The starting design is an antibody Fv directed at an SDR family NAD(P)-dependent oxidoreductase from Rhodospirillales, possibly just one domain of it. All structures and binding effects described here are computed, not measured.

Target sequence: MKDFAGKTVIVTGAASGFGKATATRFHEKGASVVLVDKDAETLKSVAEQFADNALAITCDVSDPEAVEQMFSRAIGHCHRAFRAA

Starting design: VH: QVQLQESGPGLVKPSETLSLTCTVSGGSISSGLAWWGWIRQPPGKGLEWIGSINHGGSTKYNPSLKSRVTISVDTSKNQFSLKMNSMTAADTAVYYCAREFVEQIGDDIIIYYGALEYWGQGTLVTVSS VL: QSALTQPPSVSGAPGQRVAISCTGSSANIGAGYSVHWYQQLPRTAPKLLIYGGSNRLSGVPDRFSGSQSGTSASLVITGLQPEDEADYFCQSRDYSINGSVFGTGTKVTVL

Here is the predicted structure of the unmutated complex.
């Protein structure tokens, strides 16, 4: 069994059934999760499945500028949320 | 501002079931973002997380208590509840309900910290013959 | 279920600095999870002070600060005031229970 304690995992397409299941499994194995999807309303529904150590970001990953901005924002919010150095 | 209030009996006999309700006002359980928890504190001692629930009924329980705990939610009454079977003297404590801290930043970021932002005032439950 | 370990008490005179340690394990603080801190005045519910390791909740004086490293965290109170006399608890996620664990509590006494 692999523990993902101390890891932060970014899951794109997190509003999909596959993305939700993937994020849930990493979180159960100890990871902090960053959930990314362009569908803000579905993403909120997915994010509420997590009680802690979860950050949801609405972003269209098909847009290179949005991805660059998401990376910059995710780092700052990961530091705030997960105490990741 | 969100307010939480515990209600239920203050005295429970050994082996009986504790039943507590938390009534939420100034905010809505059905809005769907937050988790809602039960925490207890034996007199003069520390805090113990019992379990938590979201609006959809998904639960998490402290494994040390899971076999005798059920948490439920009634969004139409804006309430969530704790049921704990087989009470003993060791279960004498102040019981708190709480809302877990979720932060929304703009329209595009939601953060789940796992901290407990809003607490009820607590209700003492004594287990005694 | 293991609690996070805190000293039972610390004390200081008004204006002094006190520090409260919170020691966990690889299943909680050591897993990189944020530590949250609560103040509990006598006969009241706990009140969130610090979340996410070092973020002060709105209205919390800046003389309260939190930090964490490795398997441990610390709450520091500078400029100690008589109203700071209370119990203080740390909290972290613990992945072995998929939930929260709290510290054993520290009574701060203002001399």
């Amino acid at each position: 069994m692999k523990d993902f304690a101390g890891k932060t995992v970014i899951v794109t397409g997190a509003a999909s059934g596959f993305g939700k299941a993937t994020a849930t499994r990493f979180h159960e194995k100890g990871a902090s999760v960053v959930l990314v999807d362009k569908d803000a309303e579905t993403l909120k529904s997915v994010a509420e499945q997590f009680a802690d150590n979860a950050l949801a970001i609405t972003c269209d990953v098909s847009d290179p500028e949005a991805v660059e901005q998401m990376f910059s924002r995710a780092i700052g919010h990961c530091h705030r949320a997960f105490r990741a150095a | 501002q969100v307010q939480l209030q515990e209600s239920g009996p203050g005295l429970v006999k050994p082996s009986e079931t504790l039943s507590l309700t938390c009534t939420v006002s100034g905010g809505s359980i059905s809005s769907g973002l937050a988790w809602w928890g039960w925490i207890r504190q034996p007199p003069g001692k520390g805090l113990e997380w019992i379990g938590s629930i979201n609006h959809g009924g998904s639960t998490k329980y402290n494994p040390s208590l899971k076999s005798r705990v059920t948490i439920s939610v009634d969004t139409s009454k804006n309430q969530f509840s704790l049921k704990m079977n087989s009470m003993t003297a060791a279960d004498t404590a102040v019981y708190y309900c709480a809302r877990e801290f979720v932060e929304q930043i703009g329209d595009d970021i939601i953060i789940y910290y796992g901290a407990l932002e809003y607490w009820g005032q607590g209700t003492l439950v004594t287990v005694s013959s | 279920q293991s609690a996070l370990t805190q000293p039972p008490s610390v004390s200081g005179a008004p204006g002094q600095r006190v520090a409260i340690s919170c020691t966990g394990s690889s299943a909680n603080i050591g897993a990189g999870y944020s530590v949250h801190w609560y103040q509990q005045l006598p006969r009241t519910a706990p009140k969130l002070l610090i979340y996410g390791g070092s973020n002060r909740l709105s209205g919390v004086p800046d003389r309260f600060s939190g930090s964490q490293s490795g398997t441990s965290a610390s709450l520091v109170i500078t400029g100690l005031q008589p109203e700071d006399e209370a119990d203080y608890f740390c909290q972290s996620r613990d992945y072995s229970i998929n939930g929260s664990v709290f510290g054993t509590g520290t009574k701060v006494t203002v001399l």

Residues are numbered sequentially along each chain, without an antibody numbering scheme. Heavy-chain residues 108 to 112, in CDR-H3, pair backbone to backbone with the target strand running from Asn53 to Thr58. Their side chains reach the helices on either side, one bearing Lys44 and Glu48, the other Arg73, His77 and Arg80. The light chain meets target residues around Gly6, His27, Asp52 and Arg80.

Each candidate is compared with the reference, the best design so far.

## Candidate 1: two heavy-chain glycines

Say we engineer heavy-chain Gly32 to Lys and Gly114 to Ser. Gain, loss, or no real change in binding? A large predicted loss.

Gly32, in CDR-H1, only grazes the target's Glu48, and Gly114, in CDR-H3, grazes its Ala51 and Asp52. The candidate has no reliable modelled pose. Glycine fits tight spaces and unusual backbone turns, so either site may be unable to take a side chain.

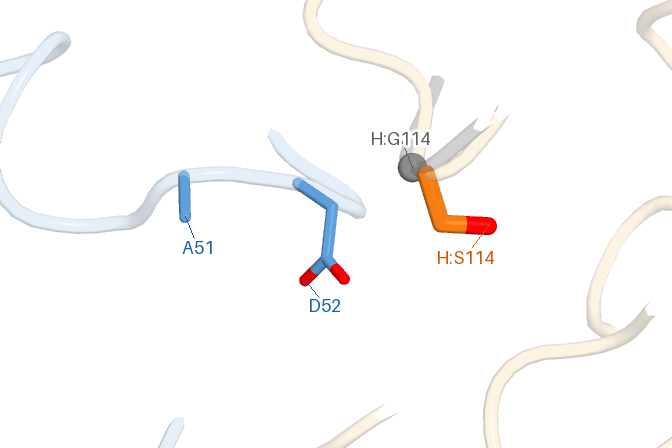
Heavy-chain Gly114 to Ser near target Ala51 and Asp52, with the old side chain gray, the new one orange and target residues blue. The close-ups each come from a single predicted structure, whose polar contacts are dashed; only those that persist from model to model count as bonds in the text.

## Candidate 2: around CDR-L2

Does binding get worse or better with light-chain Tyr51 to Gly and Gly52 to Asp? Much worse, most likely.

Framework residue Tyr51 hydrogen-bonds to the target's Arg80, while Gly52 lies close to Arg80, Ala81 and Arg83. Glycine cannot supply that bond, and aspartate may crowd the site despite its complementary charge. With no convincing pose, both explanations remain guesses.

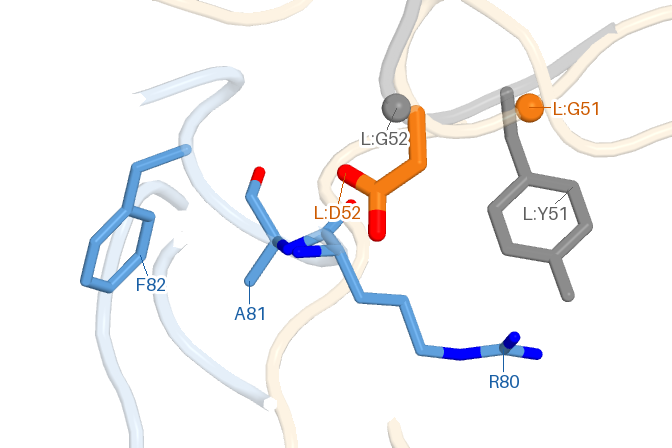
Light-chain Tyr51 to Gly and Gly52 to Asp, overlaid on the reference pose near target Arg80, Ala81 and Phe82.

## Candidate 3: CDR-H1 and CDR-H3

Does the candidate with heavy-chain Gly32 to Ile and Tyr112 to Asp bind less well than the reference? Yes, it is predicted to bind far less well.

Tyr112 rests against the target's Ala47, Glu48, Phe50, Ala51, Asp52 and Ala54. Aspartate would bring negative charge near two acidic residues, a plausible penalty, though Gly32 is also replaced again. No trustworthy pose emerges to settle the matter.

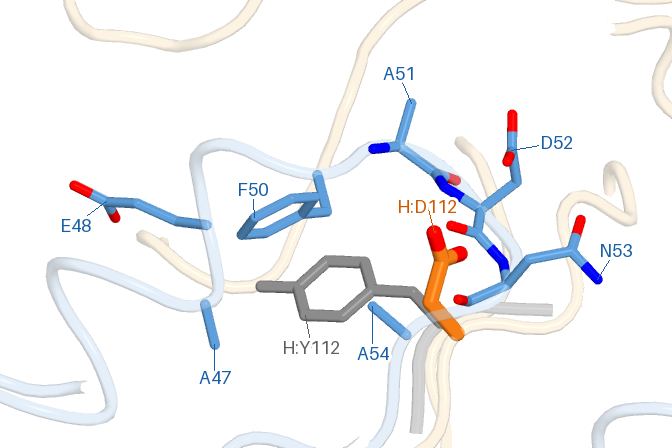
Heavy-chain Tyr112 to Asp, overlaid on the reference pose beside target Ala47, Glu48 and Phe50 through Ala54.

## Candidate 4: neighbours in CDR-H3

Suppose we introduce heavy-chain Asp108 to Tyr and Ile109 to Arg. Gain, loss, or no real change? A large loss is predicted.

Asp108 forms a salt bridge with the target's Arg73, and Ile109 lies against Arg73 and His77. The mutations remove a negative charge and add a positive one, which probably turns attraction into repulsion. The candidate cannot be placed with confidence.

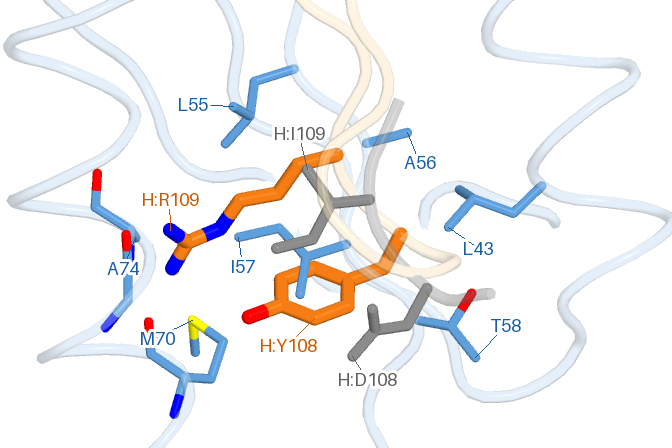
Heavy-chain Asp108 to Tyr and Ile109 to Arg, overlaid on the reference pose near target Leu55 through Thr58 and Arg73.

## Candidate 5: heavy-chain 100 and 109

Is binding worse or better with heavy-chain Glu100 to Leu and Ile109 to Gln? Better, most likely.

Glu100, in CDR-H3, hardly reaches the target's Ala51, whereas leucine settles against it. Removing a charge near this small nonpolar residue may help. Gln109 keeps the contacts with target Arg73 and His77, adds Ile57 and hydrogen-bonds to His77. Either mutation could be responsible, and both enter the new reference.

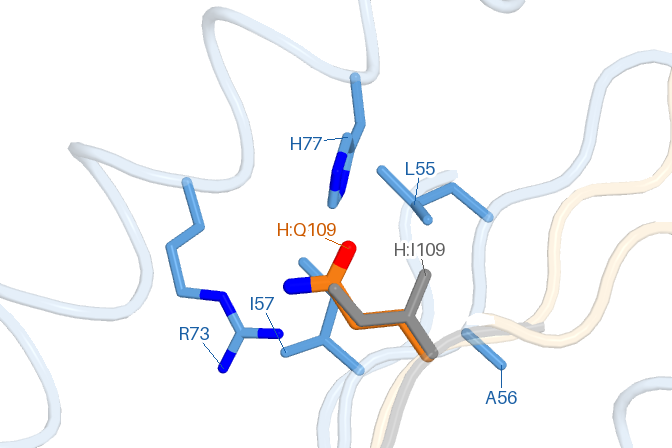
Heavy-chain Ile109 to Gln beside target Leu55, Ile57, Arg73 and His77.

## Candidate 6: heavy-chain 58 and 112

Do heavy-chain Ser58 to Asn and Tyr112 to Lys weaken binding? No, the candidate is predicted to bind better.

Lys112 keeps the strand pairing with the target's Asn53 and Ala54, still lies against Asp52, and adds hydrogen bonds to the backbone of Ala47 and Phe50. Its flexible chain and terminal amine seem suited to those carbonyl oxygens. Position 58, in CDR-H2, only brushes target Gln49 before and after. Both mutations are carried forward.

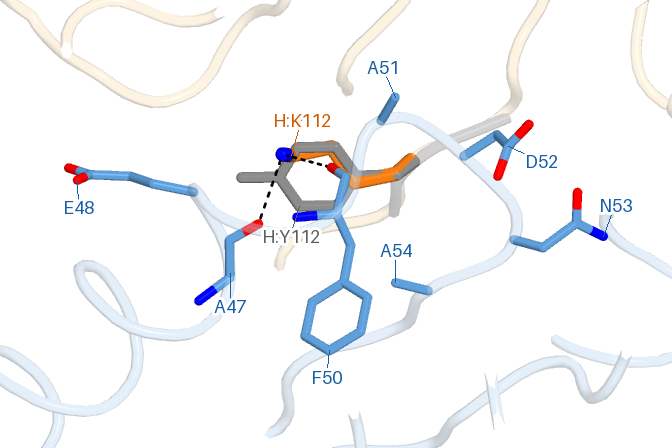
Heavy-chain Tyr112 to Lys among target Ala47, Phe50, Asp52 and Ala54.

## Candidate 7: CDR-H1 and CDR-L3

Say we make heavy-chain Gly32 to Glu and light-chain Arg93 to Pro. Gain, loss, or no real change? A large computed loss.

Arg93, in CDR-L3, hydrogen-bonds to the backbone of the target's His27 and Ala31. Proline cannot do this and may distort the loop, while Glu32 would sit near the target's similarly charged Glu48. No dependable pose is found, as with the other Gly32 replacements, although none is tested alone.

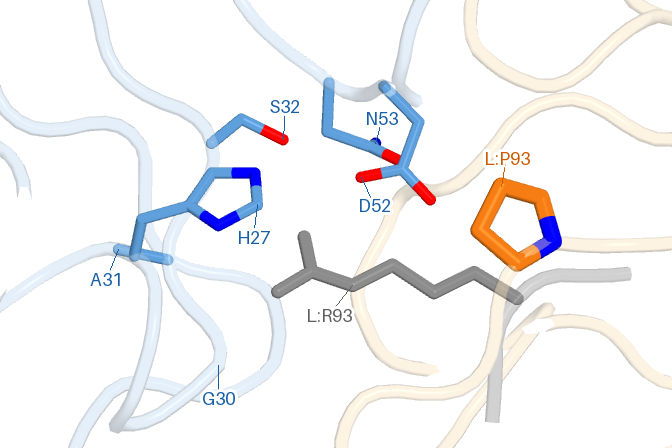
Light-chain Arg93 to Pro, overlaid on the reference pose near target His27, Gly30, Ala31 and Asp52.

## Candidate 8: returning to 100 and 109

Does binding get worse or better with heavy-chain Leu100 to Thr and Gln109 to Ile? Better, the prediction says.

The restored Ile109 trades the hydrogen bond to target His77 for packing against Leu55, Ile57 and Arg73. Thr100 scarcely touches target Ala51. Elsewhere, heavy-chain Ser31 gains a backbone hydrogen bond to target Lys44, and light-chain Arg93 regains a salt bridge with Asp52.

Since both of leucine's and glutamine's new contacts prove dispensable, Candidate 5 may have profited mainly from shedding the charge of Glu100. This candidate becomes the reference.

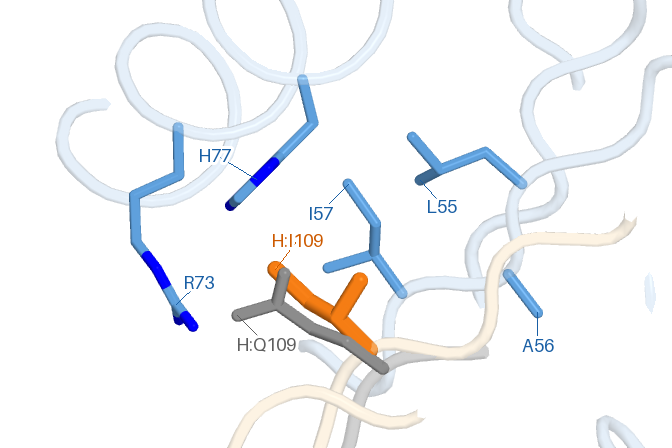
Heavy-chain Gln109 to Ile beside target Leu55, Ile57, Arg73 and His77.

## Candidate 9: similar side chains

Does the candidate with heavy-chain Ile109 to Leu and light-chain Arg93 to Lys bind less well? No, predicted binding is about the same.

Leu109 still covers the target's Leu55 and Ile57, touching His77 instead of Arg73. Lys93 loses the contacts with target His27 but keeps the salt bridge with Asp52. Preserving greasiness at one site and charge at the other seems sufficient. The reference is unchanged.

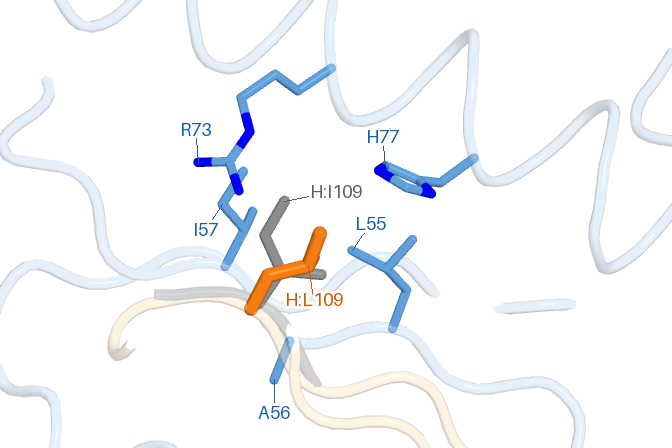
Heavy-chain Ile109 to Leu beside target Leu55, Ile57, Arg73 and His77.

## Candidate 10: CDR-L1 and CDR-L3

Suppose we engineer light-chain Tyr33 to Thr and Arg93 to Gln. Gain, loss, or no real change? A predicted loss.

Tyr33, in CDR-L1, hydrogen-bonds to the backbone of the target's Gly30, and the shorter threonine does not. Gln93 touches target Asp52 but forms no salt bridge and loses His27. Heavy-chain Lys60 picks up a salt bridge with Asp52, apparently without making up for these losses.

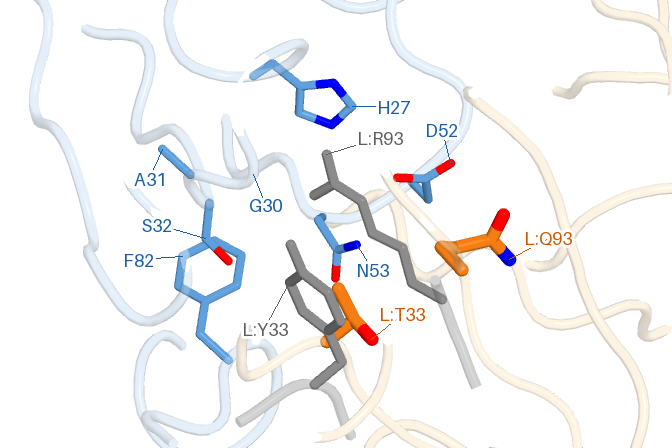
Light-chain Tyr33 to Thr and Arg93 to Gln near target His27, Gly30, Asp52 and Asn53.

## Candidate 11: two aromatic rings

Is binding worse or better with heavy-chain Leu33 to Tyr and Lys112 to Phe? Worse, most likely.

Tyr33, in CDR-H1, keeps leucine's contact with the target's Lys44 and adds Glu48. Phe112 lies against target Ala47, Asp52 and Ala54, but cannot make lysine's hydrogen bonds to the Ala47 and Phe50 backbone. This suggests the pocket prefers an amine to a ring, though Tyr33 may contribute to the decline.

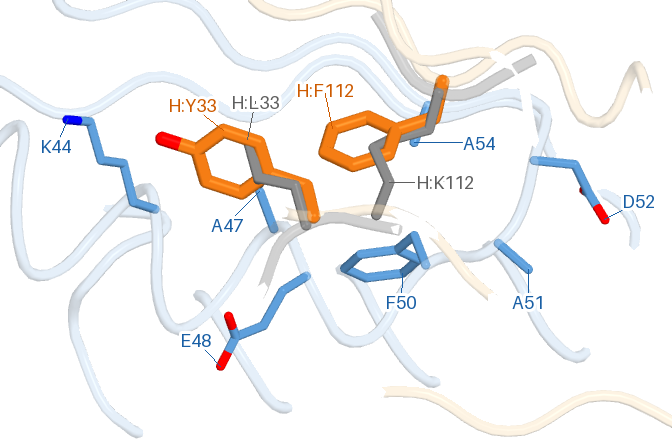
Heavy-chain Leu33 to Tyr and Lys112 to Phe near target Lys44, Ala47, Glu48 and Phe50.

## Candidate 12: two arginines

Do heavy-chain Ile111 to Arg and Lys112 to Arg weaken binding? Yes, greatly, according to the prediction.

Ile111 nestles against the target's Leu55, His77 and Phe82. Arginine there hydrogen-bonds to His77, but loses Phe82 and brings positive charge close to Arg80. Arg112 keeps the bond to target Ala47 but loses the one to Phe50, as does heavy-chain Trp35. Repulsion and a poorer fit could both contribute.

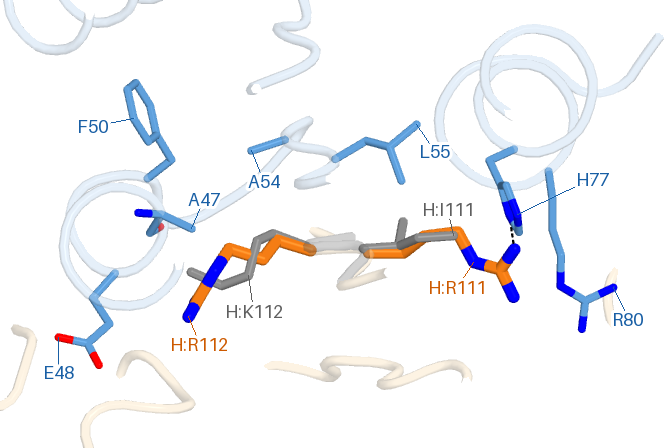
Heavy-chain Ile111 to Arg and Lys112 to Arg near target Ala47, Phe50, Leu55, His77 and Arg80.

## Candidate 13: CDR-H3 and CDR-L1

Say we introduce heavy-chain Ile109 to Arg and light-chain Gly32 to Leu. Gain, loss, or no real change? A loss, as modelled.

Arg109 touches the target's Ile57 and His77, but leaves Leu55 and sits near the positively charged Arg73. Light-chain position 32 makes only glancing contact with target Phe82 and Arg83 either way. Repulsion at 109 is the likelier cause, consistent with Candidate 4.

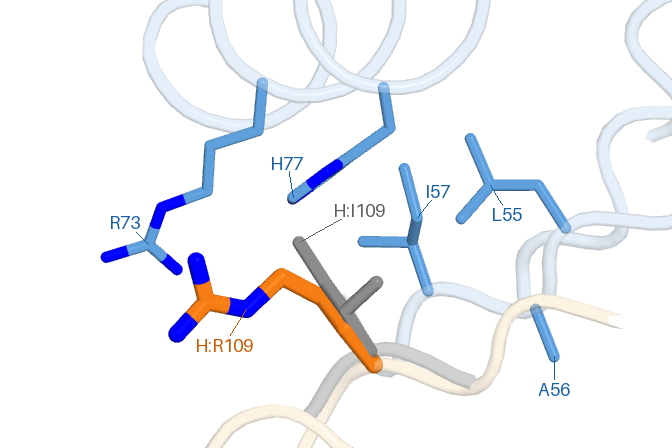
Heavy-chain Ile109 to Arg beside target Leu55, Ile57, Arg73 and His77.

## Candidate 14: heavy-chain 111 and 112

Does binding get worse or better with heavy-chain Ile111 to Asp and Lys112 to Thr? Far worse, most likely.

Asp111 gives up isoleucine's packing and takes over the backbone pairing with the target's Ala54. Thr112 loses the bonds to target Ala47 and Phe50 and now touches Leu55, Ala81 and Phe82. The loop appears to slip along the strand, perhaps because aspartate is a poor match for that nonpolar patch.

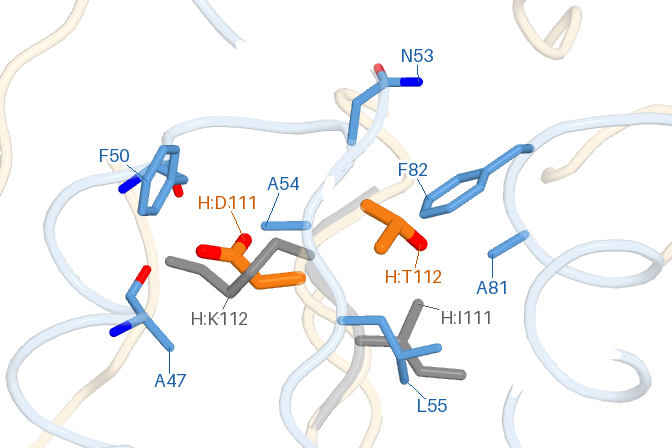
Heavy-chain Ile111 to Asp and Lys112 to Thr near target Asn53, Ala54, Leu55 and Phe82.

## Candidate 15: within CDR-H2

Does the candidate with heavy-chain His55 to Tyr and Asn58 to Ser bind less well? No, it is expected to bind about as well.

Tyr55, like histidine, leans on the target's Glu48 and hydrogen-bonds to it. Ser58 remains at the fringe of target Gln49. That reversal's apparent harmlessness points toward Lys112 as the source of the gain in Candidate 6, without proving it. Neither mutation is kept.

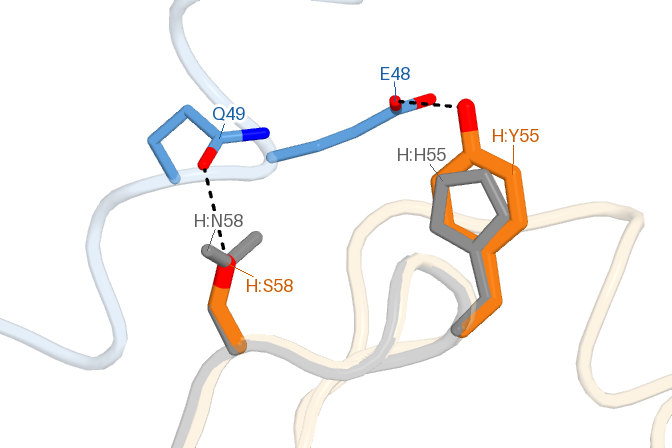
Heavy-chain His55 to Tyr and Asn58 to Ser beside target Glu48 and Gln49.

## Candidate 16: heavy-chain 33 and 109

Suppose we make heavy-chain Leu33 to Trp and Ile109 to Met. Gain, loss, or no real change? No real change is predicted.

Trp33 keeps the contact with the target's Lys44 and adds Ala47. Met109 keeps target Leu55, Ile57 and Arg73 and adds His77. Both sites seem to accept these larger nonpolar side chains without rewarding them, and the reference stands.

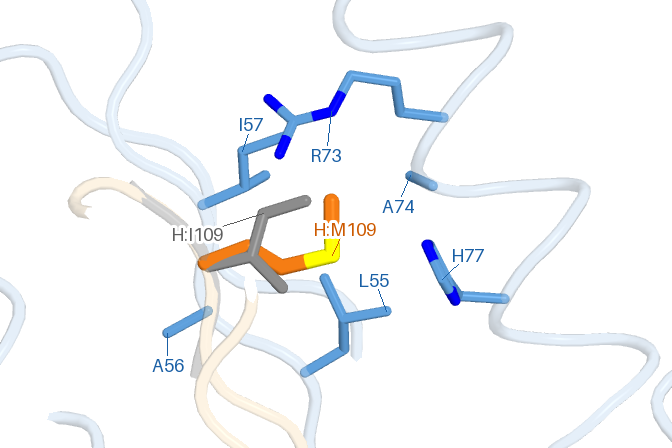
Heavy-chain Ile109 to Met beside target Leu55, Ile57, Arg73 and His77.

## The resulting design

The best design is Candidate 8, predicted to bind far better than the start, with a confidently modelled interface. It differs by three heavy-chain mutations: Ser58 to Asn, Glu100 to Thr and Tyr112 to Lys.

Final design: VH: QVQLQESGPGLVKPSETLSLTCTVSGGSISSGLAWWGWIRQPPGKGLEWIGSINHGGNTKYNPSLKSRVTISVDTSKNQFSLKMNSMTAADTAVYYCARTFVEQIGDDIIIKYGALEYWGQGTLVTVSS VL: QSALTQPPSVSGAPGQRVAISCTGSSANIGAGYSVHWYQQLPRTAPKLLIYGGSNRLSGVPDRFSGSQSGTSASLVITGLQPEDEADYFCQSRDYSINGSVFGTGTKVTVL

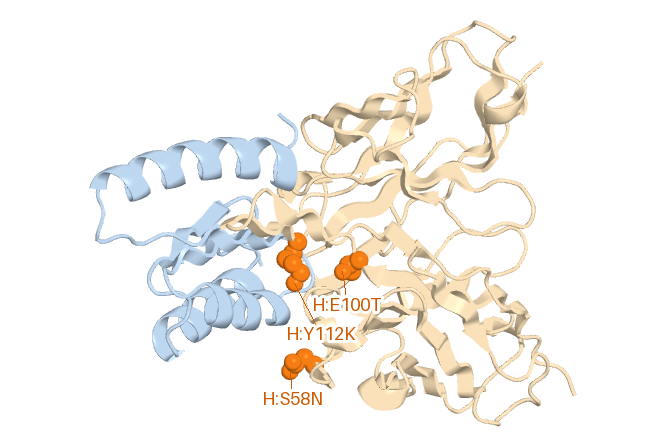
The whole final complex, with the target pale blue, the binder pale orange and side chains that differ from the start as orange spheres.

## What this target wants

Because mutations come in pairs, single-position preferences are inferences. The predictions favor a CDR-H3 paired with the target's Asn53 to Thr58 strand. In the heavy chain, they favor Asp108 facing target Arg73, isoleucine, leucine or methionine at 109 over Leu55 and Ile57, and isoleucine at 111 against Leu55 and Phe82. Lysine at 112 suits the backbone of target Ala47 and Phe50, and an uncharged residue seems preferable at 100.

Around this core, the favored designs keep a hydrogen-bonding ring at heavy-chain 55 for target Glu48, arginine or lysine at light-chain 93 for Asp52, and light-chain Tyr33 for Gly30.

The predictions argue against positive charge at heavy-chain 109 or 111, near the target's arginines, and against aspartate at 111 or 112. They also counsel caution in replacing heavy-chain Gly32 and Gly114 or light-chain Tyr51 and Gly52.